# Editing a minibinder against a Halobacillus HPr domain-containing protein

The target is an HPr domain-containing protein from Halobacillus, possibly just one domain of it.

Target sequence: MEVTRMEELSSYQLHLHQPLQTNQVMKLYKLVSKSNQNVYVHQNHLIADSGHLPKLMSFFLLMDINEPLVMIIDGEEVEQTFQEIESSWKDNIAEANCRRRYTDSIINSNSSIFV

Starting binder: SISETVEKLDQIIDAFLKAGDSESALELLISFLSGARSLGNKELVRQALERMGKDFPDLVEEYDEAMN

Predicted structure:
Amino acid sequence: MEVTRMEELSSYQLHLHQPLQTNQVMKLYKLVSKSNQNVYVHQNHLIADSGHLPKLMSFFLLMDINEPLVMIIDGEEVEQTFQEIESSWKDNIAEANCRRRYTDSIINSNSSIFV
Amino acid sequence: SISETVEKLDQIIDAFLKAGDSESALELLISFLSGARSLGNKELVRQALERMGKDFPDLVEEYDEAMN
């Protein structure tokens, strides 16, 4: 049975060459708050939901600029959302790659997926 | 560096407090303290507890002991 909603799950890896400014973190928070998407950021032991501003700020204060940042986007129009984030951070991003991409049919039919 | 991280933390806390949003300032501190502990960065933990003691003195003992 196929799920009728068009949801995607994608994992992106970003390398930053300089720390994000507070307004760039705020732009991520605002973008996520206007959408039905869930955007998570992860590095080593740190994880944050981008829809929660204080925790998101804490994440970017603590992250190691010399390590890759993983961003997980779950929802509709995931690639469009990532492109908006990437554009907002263009001066800080050294490299960005999509690690994984899953669709609703894979997610709903296989509970064991790698992200 | 540690000093740069603390400076930025203080600026954001100050911005929340100046806007009258002490709930967000506290939540930032709690999240930062938790993250610093998970990274094993004892100096950032000390700095976070010191700042919490200044702005939220009634709560600092709860987070010093409970978050170890």
């Amino acid at each position: 049975m196929e799920v009728t909603r068009m949801e995607e799950l994608s994992s992106y890896q970003l390398h930053l060459h300089q720390p994000l400014q507070t307004n760039q973190v705020m732009k991520l928070y605002k973008l996520v708050s206007k959408s039905n998407q869930n955007v998570y950021v992860h590095q080593n032991h740190l994880i944050a939901d981008s829809g929660h501003l204080p925790k998101l700020m804490s994440f970017f204060l603590l992250m190691d600029i010399n390590e890759p940042l993983v961003m997980i986007i779950d929802g509709e129009e995931v690639e469009q959302t990532f492109q908006e984030i990437e554009s907002s951070w263009k001066d800080n991003i050294a490299e960005a790659n999509c690690r994984r991409r899953y669709t609703d049919s894979i997610i709903n039919s296989n509970s064991s997926i790698f992200v | 560096s540690i000093s740069e991280t603390v400076e930025k933390l203080d600026q954001i806390i100050d911005a929340f407090l100046k806007a009258g949003d002490s709930e967000s300032a506290l939540e930032l501190l709690i999240s930062f303290l938790s993250g610093a502990r998970s990274l094993g960065n004892k100096e950032l933990v000390r700095q976070a507890l010191e700042r919490m003691g200044k702005d939220f003195p009634d709560l600092v003992e709860e987070y010093d002991e409970a978050m170890n």

Nothing here was measured: every structure and every effect on binding is a model's prediction.

## 1. L28→V

L28→V, applied to the starting binder, yields a looser predicted binder. In the parent (the best design so far), L28 on helix 2 rests against target M57 and S58. Valine is shorter and less comfortable in a helix, so it may fail to fill that space. The variant cannot be placed reliably on the target, so its contacts are unknown.

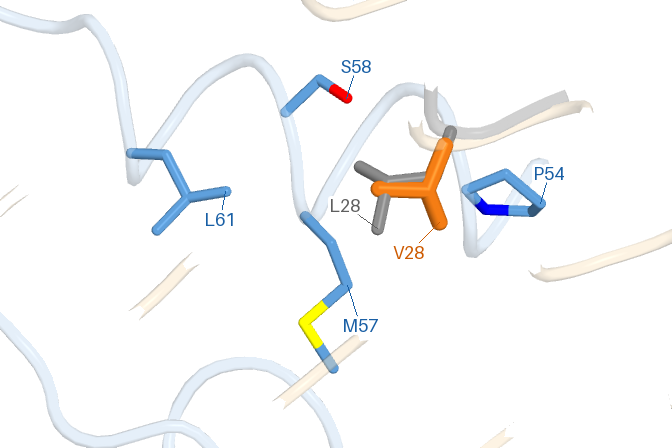
L28→V beside target P54, M57, S58 and L61, with the old side chain gray, the new one orange and target residues blue. Throughout, dashed lines are the polar contacts of just the one model drawn; the text counts only contacts that most of the models share.

## 2. T5→L

The predicted effect of T5→L is that binding gets weaker. T5, on binder helix 1, only grazes target L61. A larger hydrophobic side chain could in principle build on that contact, but no dependable binding arrangement emerges, and the old contact doesn't explain why. The edit is dropped.

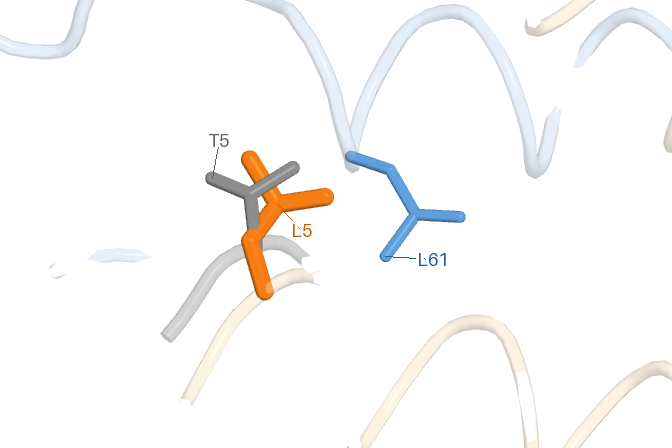
T5→L beside target L61.

## 3. F32→S

Predicted binding with F32→S worsens. F32, on binder helix 2, lies against target L61 and L62 and shares a backbone hydrogen bond with target S58. The variant's position is uncertain, but a small polar serine would presumably leave those leucines uncovered. F32 stays.

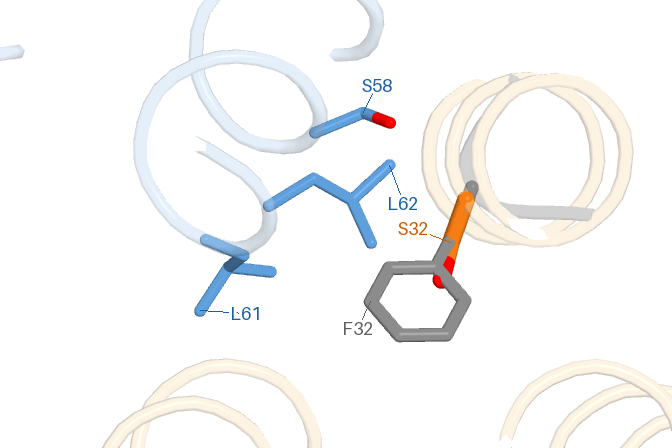
F32→S laid onto the earlier design's pose, with target S58, L61 and L62.

## 4. K8→N/L9→V/G35→D

With K8→N/L9→V/G35→D, predicted binding deteriorates sharply versus the parent. Binder K8 and L9, on helix 1, both lean on target L61, while G35 on helix 2 brushes target L46 and L62.

The edits shorten two side chains and put a charge next to leucines. Any of that could hurt, but they come together and leave no trustworthy complex, so the blame can't be assigned. None is kept.

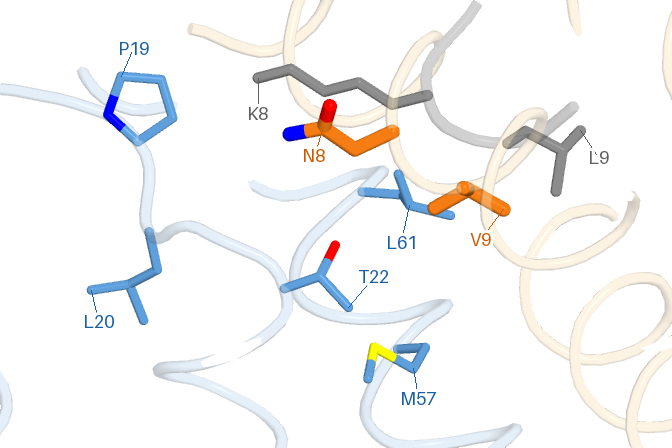
K8→N/L9→V laid onto the earlier design's pose, with target P19, L20, T22, M57 and L61.

## 5. L9→A/E27→F/L28→M

The model says L9→A/E27→F/L28→M greatly weakens the interface. In the parent, L9 contacts target L61, L28 contacts target M57 and S58, and E27 on helix 2 hydrogen-bonds to target H52 while lying against it and P54. With all three replaced, the binder finds no convincing placement. This design alone can't separate their effects, and the parent stands.

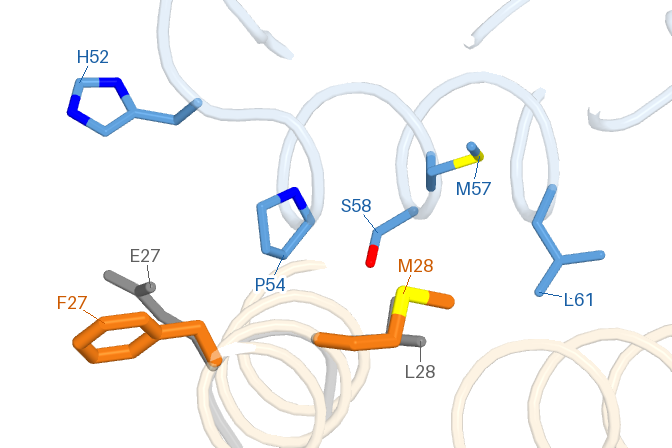
E27→F/L28→M with target H52, P54, M57, S58 and L61.

## 6. E27→F

E27→F on its own yields a much looser predicted binder, and is discarded. Phenylalanine cannot reproduce glutamate's hydrogen bond to target H52, and its ring may fit poorly beside target P54, though the modelled complex is too uncertain to check. This edit could account for the drop in design 5, which doesn't show that the other two edits there are harmless.

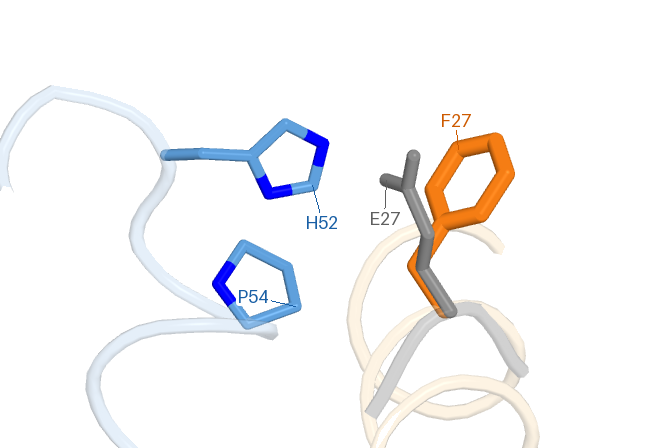
E27→F beside target H52 and P54.

## 7. F32→T

The expected effect of F32→T is that binding gets much weaker, so F32 stays. Again the binder has no well-defined position. Threonine is small, polar and branched near the backbone, probably a poor substitute for a ring spread over target L61 and L62.

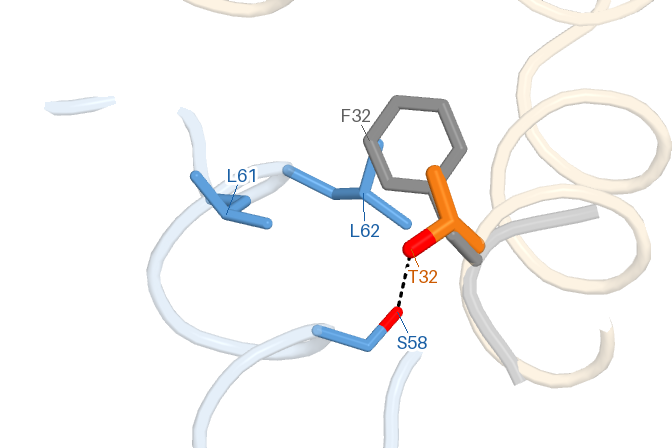
F32→T with target S58, L61 and L62.

## 8. E65→P

Predicted binding with E65→P improves, and this design becomes the parent. Position 65 is in a loop near the binder's C-terminus, and neither residue makes a lasting contact with the target. Proline restricts the backbone and the edit removes a negative charge, but the contacts don't explain the gain.

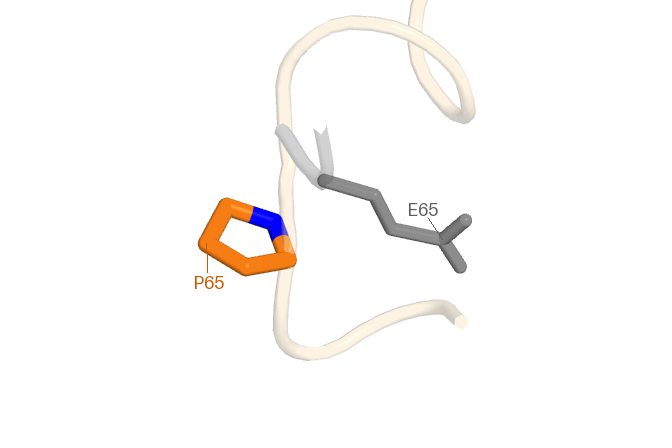
E65→P, with no target residue close enough to draw.

## 9. F32→I

With F32→I, predicted binding falls far below the parent's. The binder sits differently on the target: the F32 contacts with target S58, L61 and L62 are gone, and I32 only skims target I47. Isoleucine is hydrophobic, so greasiness alone seems insufficient to hold the original arrangement. The edit is not kept.

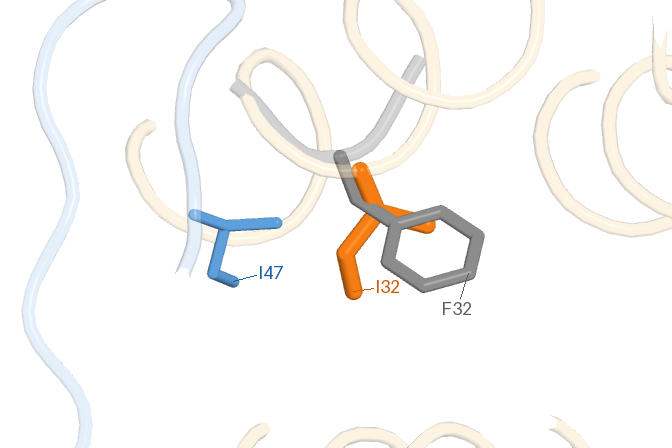
F32→I with target I47, the old binder laid onto the new pose.

## 10. G35→T

The model says G35→T weakens the interface substantially, so glycine stays. Binder G35 lightly touches target L46 and L62 despite having no side chain, which suggests helix 2 passes very close there. The variant can't be positioned with confidence, but crowding is a plausible cause. It would also fit design 4, which includes aspartate here.

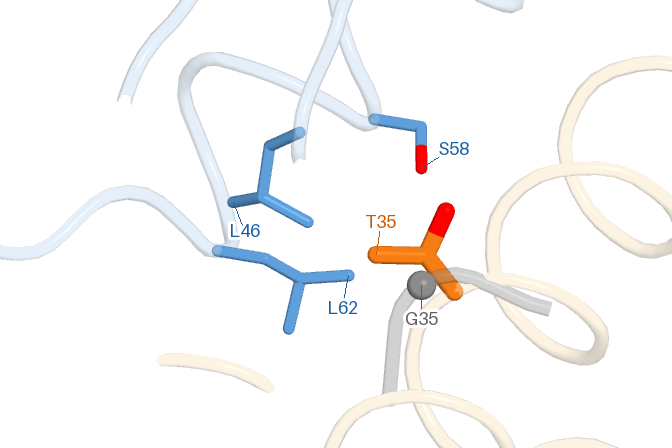
G35→T with target L46, S58 and L62.

## 11. F32→L

F32→L yields a far looser predicted binder, with no reliable placement, and is dropped. Leucine is hydrophobic and suits helices, yet it does not stand in for the ring against target L61 and L62. Since serine, threonine and isoleucine also lose, my inference is that this spot needs phenylalanine's size and flat shape.

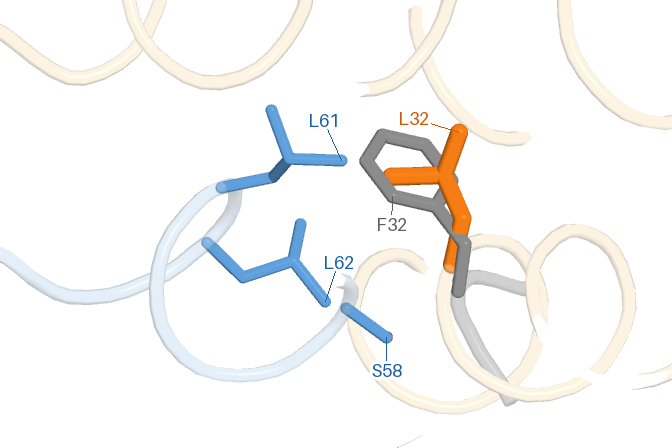
F32→L laid onto the earlier design's pose, with target S58, L61 and L62.

## 12. F16→S

The predicted effect of F16→S is that binding gets weaker. F16, on binder helix 1, sits against target L53, whereas serine makes no persistent contact. Helix 2 is affected too: binder S31 picks up a contact with target P54 and loses its backbone hydrogen bond with target S58. The ring may both cover L53 and help seat the binder. It stays.

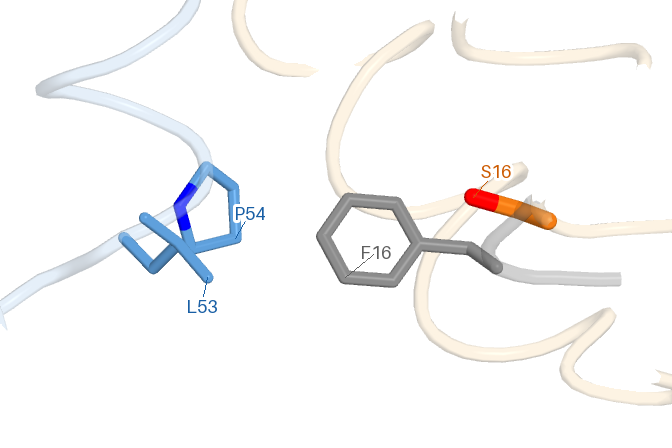
F16→S with target L53 and P54.

## 13. I13→V/E23→K/K54→E

Predicted binding with I13→V/E23→K/K54→E improves, and all three edits carry forward. These binder positions are on helices 1, 2 and 3 respectively, and none consistently touches the target before or after. Trimming one side chain and reversing two charges could alter the binder's own packing or electrostatics. The contacts offer no explanation, and no single edit can take the credit.

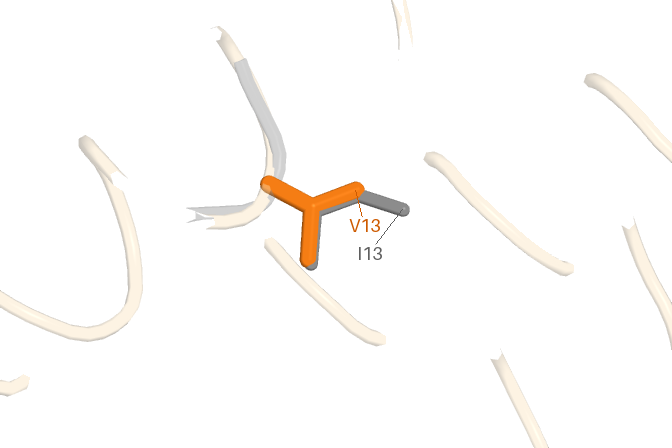
I13→V, with no target residue close enough to draw.

## 14. L28→V

With L28→V, now on the updated parent, predicted binding deteriorates sharply. This time the contacts can be read. Binder L28 nestles against target P54, M57 and S58, while valine keeps only the P54 packing. V28 gains a backbone hydrogen bond with S58, but binder S31 loses its own. Together with design 1, this suggests leucine's extra reach matters, and L28 stays.

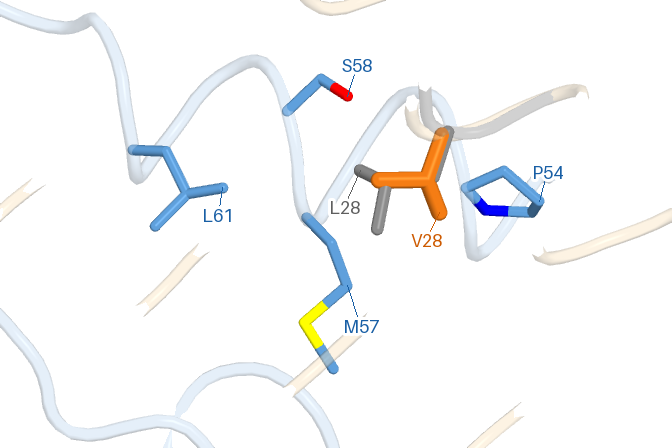
L28→V with target P54, M57, S58 and L61.

## 15. L59→K

The model says L59→K strengthens the interface, making this the new parent. Position 59, on binder helix 4, has no sustained target contact as either residue. Elsewhere, binder T5 loses a contact with target L61, which hardly explains a gain. Lysine may suit the binder's surface better, but that is a guess.

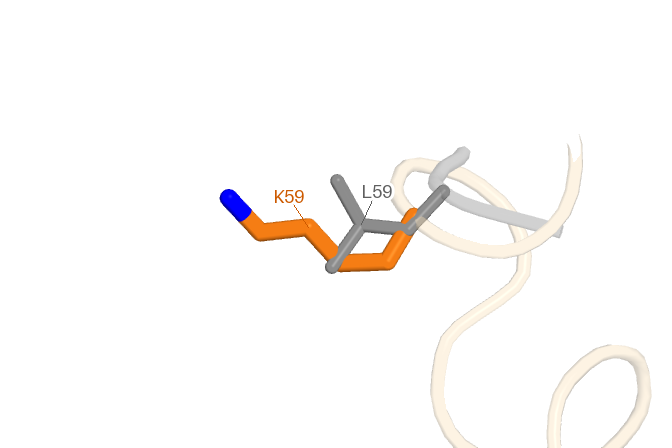
L59→K, with no target residue close enough to draw.

## 16. I12→Y

I12→Y yields a tighter predicted binder and is kept. I12, on binder helix 1, contacts target M57 and L61. Tyrosine retains both and extends to target T22, lying against it and forming a hydrogen bond. Binder T5 also regains target L61, and binder F16 adds target M57.

Tyrosine probably suits this spot because its ring covers hydrophobic surface while its hydroxyl can meet a polar neighbor.

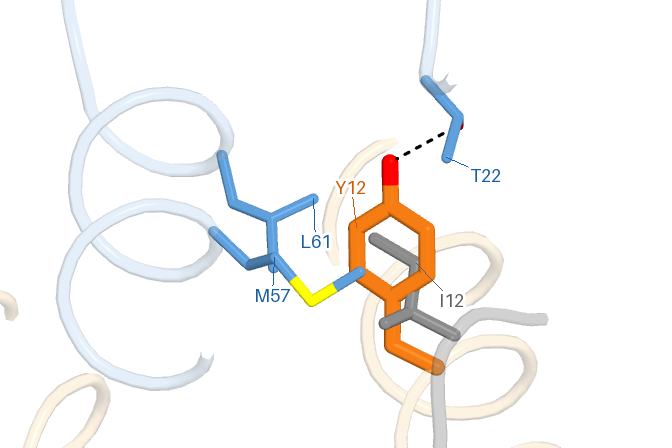
I12→Y with target T22, M57 and L61.

## The best design and what the target wants

The best design overall is design 16, carrying I12→Y/I13→V/E23→K/K54→E/L59→K/E65→P. It is predicted to bind far better than the starting binder, with a confidently modelled interface.

Final binder: SISETVEKLDQYVDAFLKAGDSKSALELLISFLSGARSLGNKELVRQALERMGEDFPDKVEEYDPAMN

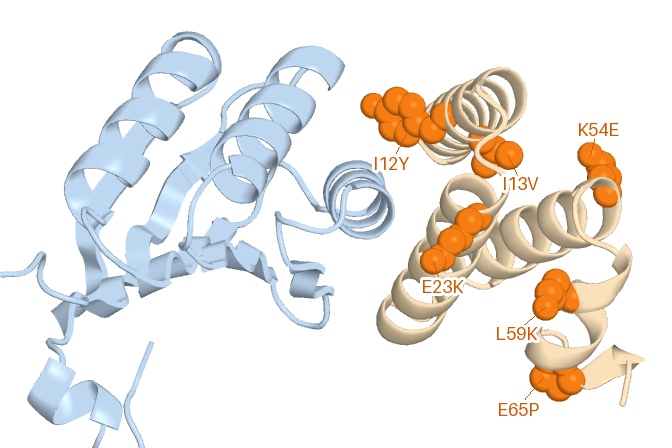
The whole final complex, with the target pale blue, the binder pale orange and side chains that differ from the start as orange spheres.

The predictions favor binder helices 1 and 2 covering a mostly hydrophobic, helical patch on the target, built around L53, P54, M57, L61 and L62.

On binder helix 1, they favor tyrosine at 12, bridging target M57 and L61 to T22, and a large hydrophobic residue at 16, where phenylalanine covers target L53 and M57. Binder T5, K8 and L9 surround target L61. Threonine is preferred to leucine at 5, while 8 and 9 are never edited alone, so their needs are less certain.

On binder helix 2, they favor phenylalanine at 32 over target L61 and L62, full-length leucine at 28, and glycine at 35, where room appears scarce. Glutamate is preferred to phenylalanine at 27, although in the final model it contacts target P54 without the original H52 hydrogen bond. Binder S31 (against target K55 and S58) and L39 (against target L46 and L62) complete the interface but are untested.

The edits to avoid, on these predictions, are shrinking binder 16, 28 or 32, even to another hydrophobic residue at the latter two, and adding bulk at 5, 27 or 35. Positions away from the interface are worth exploring too: they supply several predicted gains here, for reasons the contacts don't reveal.